Researcher: The target is YfnB, a putative HAD-hydrolase from Bacilli, and the binder is a nanobody.

Target sequence: MKRYRTLLFDVDDTILDFQAAEALALRLLFEDQNIPLTNDMKAQYKTINQGLWRAFEEGKMTRDEVVNTRFSALLKEYGYEADGALLEQKYRRFLEEGHQLIDGAFDLISNLQQQFDLYIVTNGVSHTQYKRLRDSGLFPFFKDIFVSEDTGFQKPMKEYFNYVFERIPQFSAEHTLIIGDSLTADIKGGQLAGLDTCWMNPDMKPNVPEIIPTYEIRKLEELYHILNIENTVSC

Starting nanobody: QLQLVESGGGLVQAGGSMRLSCAASGSIFNRMMGWHRQAPGKQRELVAAIIYDFPYYDDSVKGRFTISRDNTKNTVYLQMNSLKVEDTAVYYCARQKGARGDADYWGQGTQVTVSS

Where is the site?

Modeller: It spans a helical stretch of the target carrying S126, H127, Y130, K131 and R134, then F139 to F141, the loop residues F142 and K143, and a strand including D144 and I145. Both chains are numbered sequentially, without an antibody scheme. All structures and binding effects here are computed, not measured.

Researcher: Take F to L at position 54, in CDR2, where the phenylalanine lies against target H127, Y130, K131 and R134. Would the complex be more or less stable?

Modeller: Far more stable, by prediction, so this mutant becomes the incumbent, the design that further mutations build on. Leucine touches the same residues, and binder D53 gains a hydrogen bond to target H127. The smaller side chain may let the loop settle better against the helix.

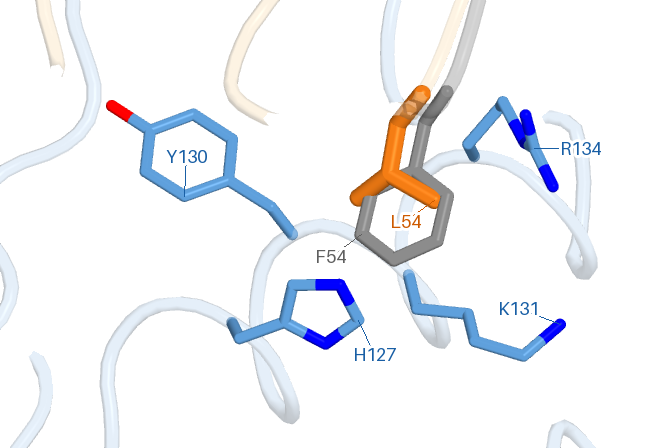
F to L at position 54, with the old side chain gray, the new one orange, and target H127, Y130, K131 and R134 blue. These views use one predicted model apiece and draw its polar contacts as dashes; the discussion ignores those that don't recur across predictions.

Researcher: In CDR3, G98 makes a backbone-to-backbone hydrogen bond with target K143. Does G to N at position 98 give the target a stronger partner than the incumbent?

Modeller: No, a weaker one is predicted. Asparagine touches K143 and bonds to its backbone, but binder M32 loses target Y130 and binder A99 loses target P140. Making room for a side chain probably shifts the loop.

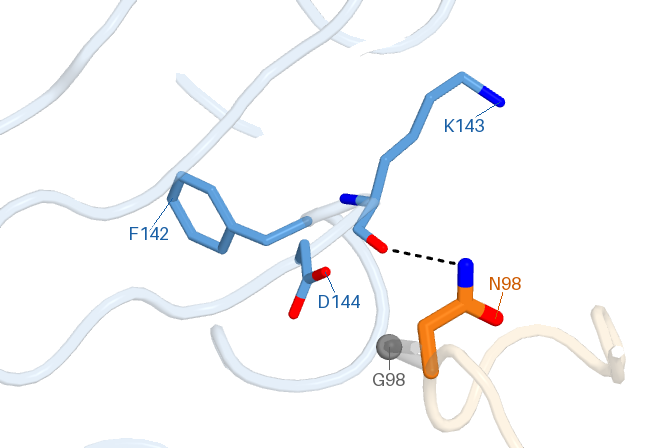
G to N at position 98, beside target F142, K143 and D144.

Researcher: Binder A99 rests on target F139 and P140. How does A to G at position 99 compare with the incumbent in affinity?

Modeller: It is predicted to outperform it by far, and takes its place. Glycine trades those contacts for a backbone hydrogen bond with target F142, and binder D102 reaches target K143. Removing the methyl group may let the two backbones fit more closely.

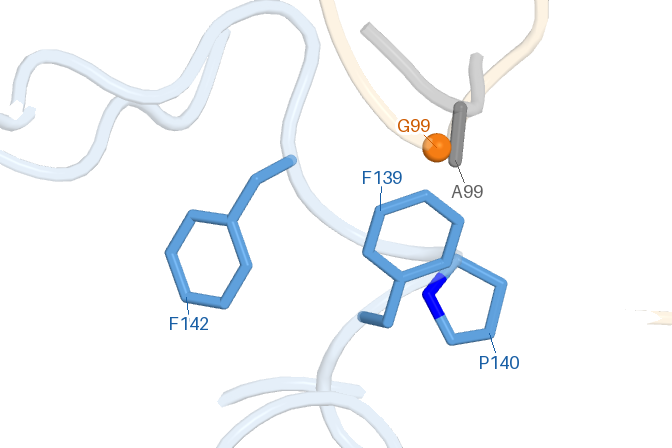
A to G at position 99, with target F139, P140 and F142.

Researcher: Binder K97 touches target D144 and hydrogen-bonds to the backbone of target R167. With K to R at position 97, is the complex more or less stable?

Modeller: Less stable in the model, so lysine stays. Arginine only grazes those residues. Binder G98 gains a bond to target Y130, but G98, G99 and R100 lose their bonds to the backbones of target K143, F142 and Q113. With the charge unchanged, the broader tip is the likely disturbance.

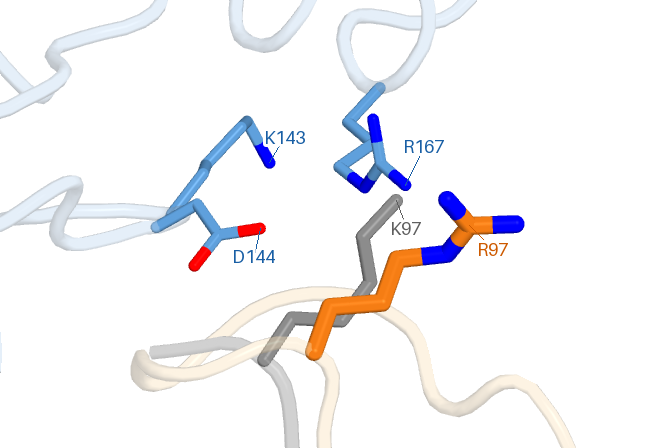
K to R at position 97, near target K143, D144 and R167.

Researcher: F29, in CDR1, has no lasting contact with the target. Does F to Y at position 29 make a stronger partner?

Modeller: No, a roughly equivalent one is expected, and the incumbent stands. Tyrosine makes no lasting contact either, so its hydroxyl presumably adds little.

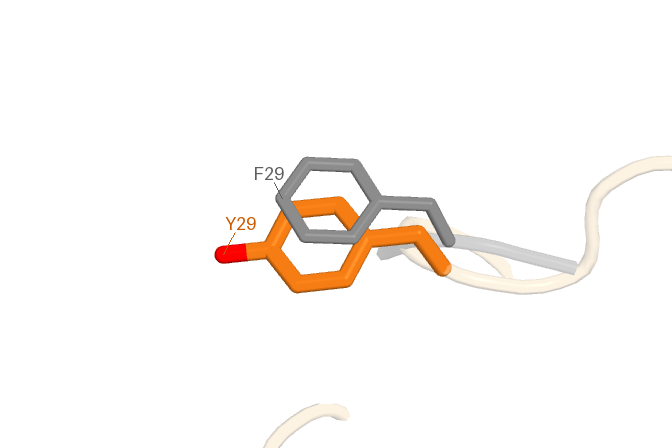
F to Y at position 29, with no target residue close enough to draw.

Researcher: How does G to F at position 99 compare in affinity? The glycine has that backbone bond with target F142.

Modeller: It falls far short of the incumbent in the prediction. The ring meets target F139 and P140, but the bond disappears, as do those from binder R100 to the backbones of target Q113 and F142. Extra hydrophobic contact seems a poor exchange for backbone pairing.

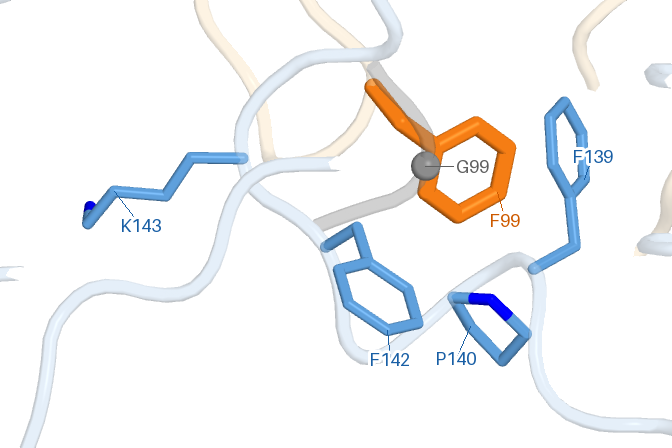
G to F at position 99, with target F139, P140, F142 and K143.

Researcher: Y52, in CDR2, lies against target S126 and H127 and hydrogen-bonds to S126. Would Y to L at position 52 make the complex more or less stable?

Modeller: Far less stable, as computed. The mutant cannot be placed reliably on the target, so its contacts are unknown. Leucine lacks both the ring and the hydroxyl, and either could matter.

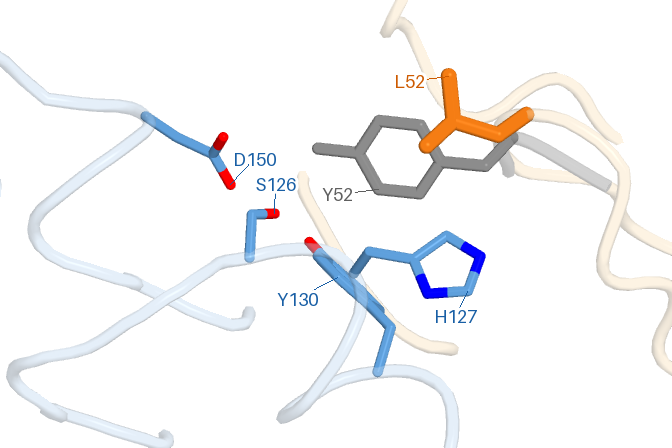
Y to L at position 52, overlaid on the earlier pose, with target S126, H127, Y130 and D150.

Researcher: Binder Y56 sits against target F139 and P140. Does Y to D at position 56 give a stronger partner?

Modeller: No, a far weaker one is predicted. Aspartate holds no steady contact, binder R100 loses its backbone bond with target F142, and both R100 and D102 stop resting against target K143. A short, charged side chain probably cannot cover this nonpolar patch.

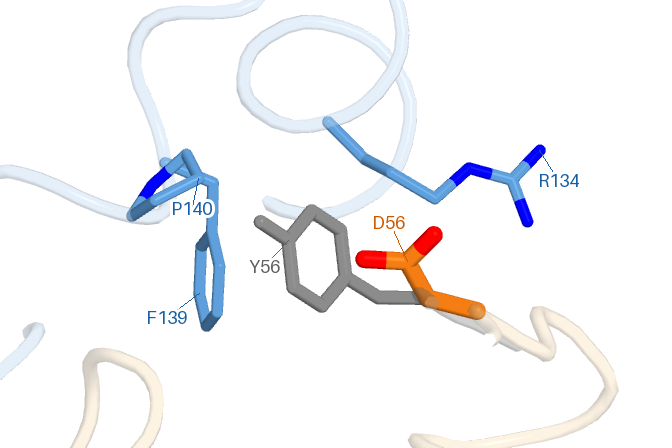
Y to D at position 56, near target R134, F139 and P140.

Researcher: Consider Y to T at position 52 together with Y to R at position 56, replacing the rings that meet target S126 and H127, and F139 and P140. How does the affinity compare?

Modeller: Predicted affinity falls far below the incumbent's, and no dependable binding arrangement emerges. Losing both rings is a plausible cause, though the two mutations' effects cannot be separated.

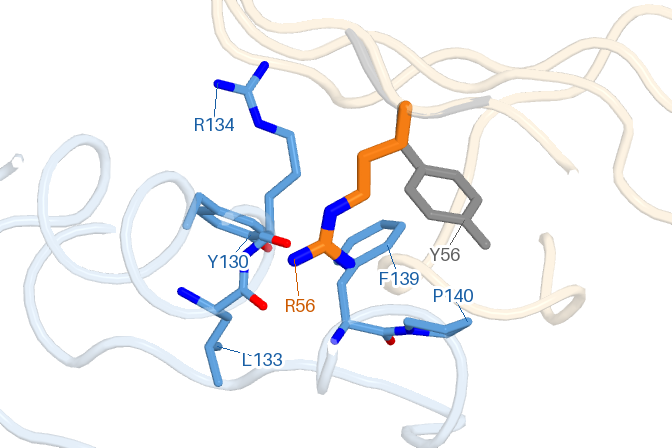
Y to R at position 56, overlaid on the earlier pose, with target Y130, L133, R134, F139 and P140.

Researcher: Binder L54 contacts target H127, Y130, K131 and R134. Is the complex more or less stable with L to S at position 54?

Modeller: Far less stable by prediction, with the binder's placement uncertain. Serine is probably too small and polar for a surface of rings and long side-chain stems. Since phenylalanine also trails leucine, fit seems to count alongside hydrophobicity.

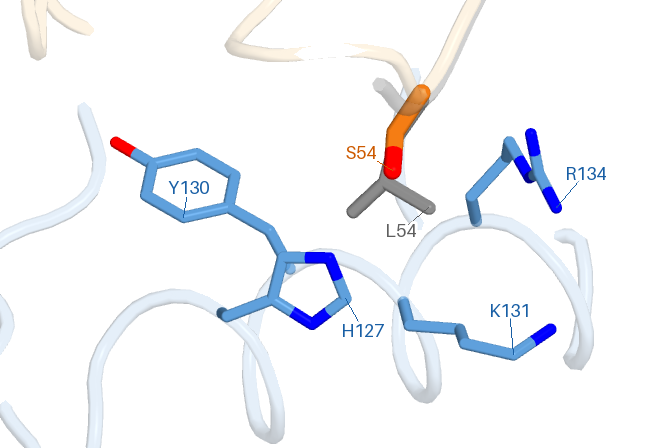
L to S at position 54, overlaid on the earlier pose, with target H127, Y130, K131 and R134.

Researcher: Binder I51 leans on target Y130. Does I to L at position 51 make a stronger partner?

Modeller: No, a far weaker one in the model, and there is no trustworthy arrangement to explain it. The two side chains are isomers, so isoleucine's branching near the backbone may matter for meeting Y130 or shaping CDR2.

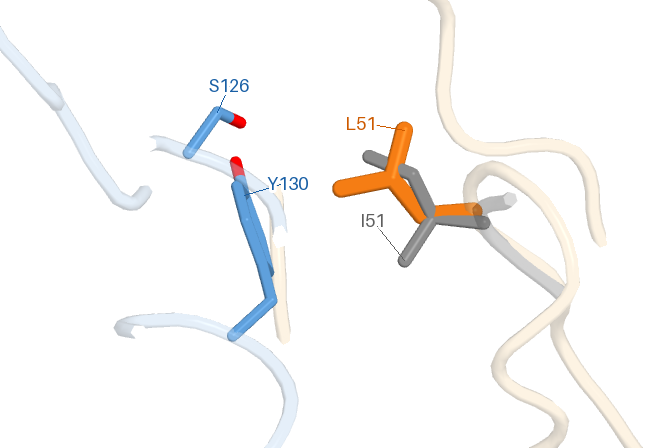
I to L at position 51, with target S126 and Y130.

Researcher: Now pair M to L at position 32, in CDR1, with K to L at position 97. The methionine touches target Y130 and F139, while the lysine touches target D144 and bonds to the R167 backbone. How does this mutant compare?

Modeller: It outperforms the incumbent in predicted affinity, and both mutations carry forward. L32 keeps only F139, L97 keeps only D144, and binder R100 loses its bond to the backbone of target Q113. These losses do not explain the gain, and neither mutation can be credited alone.

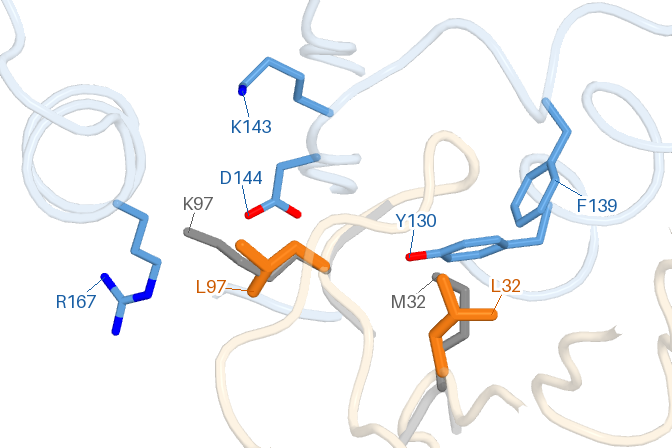
M to L at position 32 and K to L at position 97, with target Y130, F139, K143, D144 and R167.

Researcher: Binder G99 still pairs with the backbone of target F142. Would going back, G to A at position 99, leave this complex more or less stable?

Modeller: Far less stable, as modelled. Alanine keeps that bond and touches target F139 and P140, so the bond alone cannot explain glycine's advantage. Binder R100 gains other contacts but loses its backbone bond with P140, and binder D102 slips off target K143. The methyl group apparently disturbs the neighbouring residues.

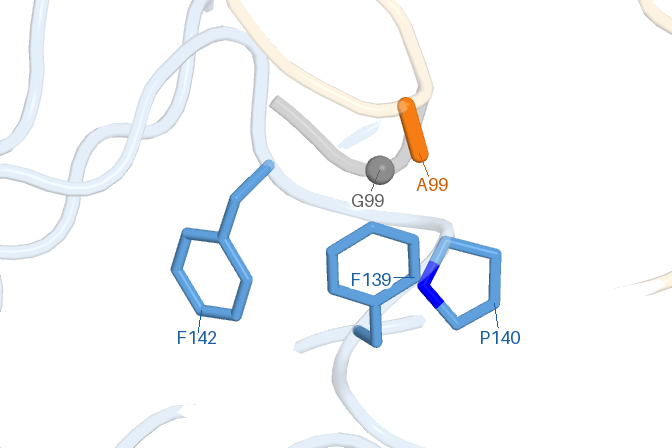
G to A at position 99, with target F139, P140 and F142.

Researcher: Binder Q96 has no persistent target contact, and L97 touches target D144. Does Q to E at position 96 plus L to R at position 97 give a stronger partner?

Modeller: No, a weaker one is expected. Glutamate finds no steady contact, while arginine touches D144 and bonds to the backbone of target R167. Again binder R100 loses its backbone bond with target P140, and binder D102 no longer rests on target K143. That rearrangement may be the cost, and either mutation could cause it.

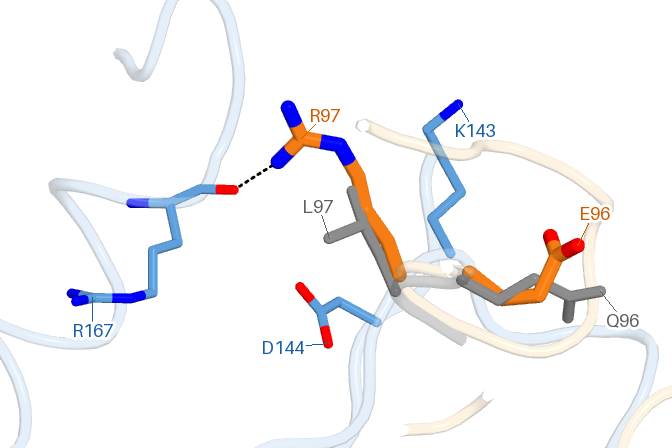
Q to E at position 96 and L to R at position 97, near target K143, D144 and R167.

Researcher: How does G to K at position 99 compare, replacing the glycine bonded to target F142?

Modeller: Its computed affinity falls far short, and its position on the target is unresolved. A long, charged side chain is probably hard to accommodate so close to the target's backbone.

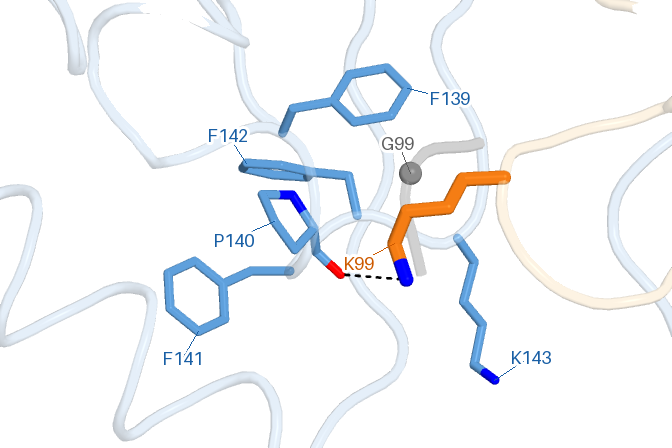
G to K at position 99, with target F139 through K143.

Researcher: And with G to P at position 99, at that same backbone contact, is the complex more or less stable?

Modeller: Less stable in the prediction, so glycine stays. Proline touches target F139, P140 and I145 but makes no bond with F142. Binder L97 and D102 lose their packing, and R100 its backbone bond with P140. The penalty is milder than for alanine, phenylalanine or lysine, so bulk alone seems not to explain this position.

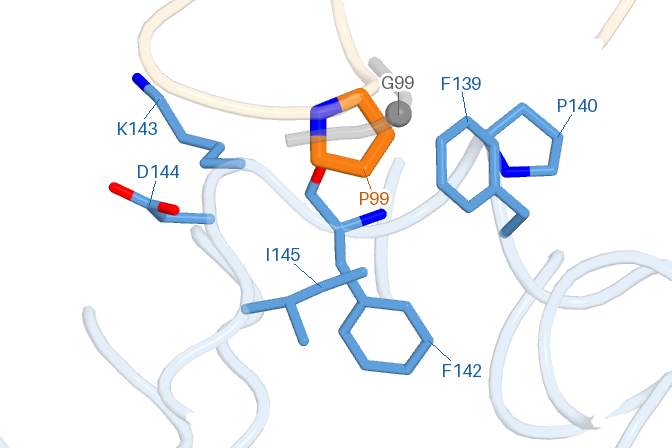
G to P at position 99, with target F139, P140 and F142 through I145.

Researcher: Binder R100 pairs its backbone with target P140 and F142, and lies against target K143, close to its like charge. Does R to K at position 100 make a stronger partner?

Modeller: No, an about equivalent one is predicted, so arginine stays. Lysine keeps both backbone bonds, touches target F141 and K143, and hydrogen-bonds to target Q113. The shared backbone pairing may matter more than which basic side chain is present.

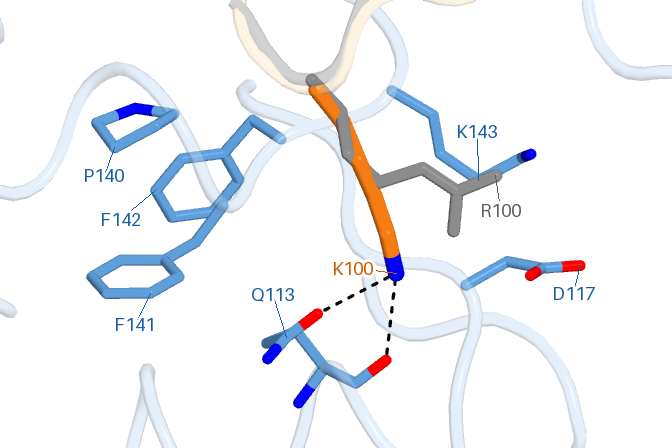
R to K at position 100, with target Q113, D117 and P140 through K143.

Researcher: Which design ranks highest overall?

Modeller: The one combining F to L at position 54, A to G at position 99, M to L at position 32 and K to L at position 97. It is predicted to bind far better than the start, with a confidently modelled interface.

Its sequence: QLQLVESGGGLVQAGGSMRLSCAASGSIFNRLMGWHRQAPGKQRELVAAIIYDLPYYDDSVKGRFTISRDNTKNTVYLQMNSLKVEDTAVYYCARQLGGRGDADYWGQGTQVTVSS

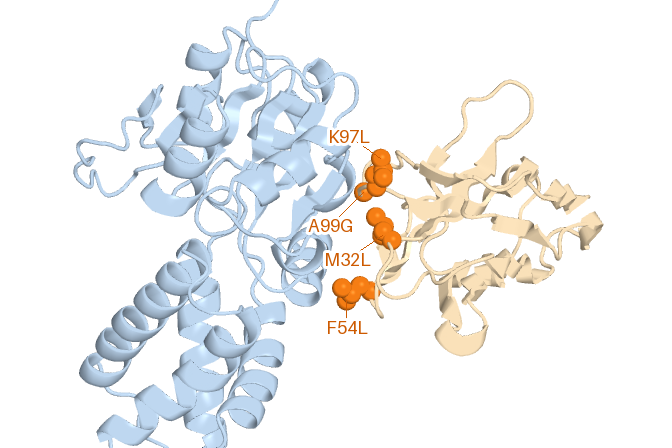
The whole final complex, with the target pale blue, the binder pale orange, and side chains that differ from the start as orange spheres.

Researcher: What does this target want from a binder?

Modeller: The predictions favor closely fitted side chains in CDR2: isoleucine at 51 against target Y130, tyrosine at 52 against S126 and H127, leucine at 54 along the helix, and tyrosine at 56 over F139 and P140. Binder D53 and the P55 backbone add hydrogen bonds to target H127 and R134.

In CDR3 they favor backbone pairing with target P140, F142 and K143, through glycines at 98 and 99 and either arginine or lysine at 100, while binder D102 forms a salt bridge with K143. Leucines at 32 and 97 are favored as a pair, and position 29 accepts either phenylalanine or tyrosine.

They argue against small polar residues at 54 or 56, leucine at 51 or 52, arginine at 97, and side chains at 98 or 99, even when those side chains add contacts of their own.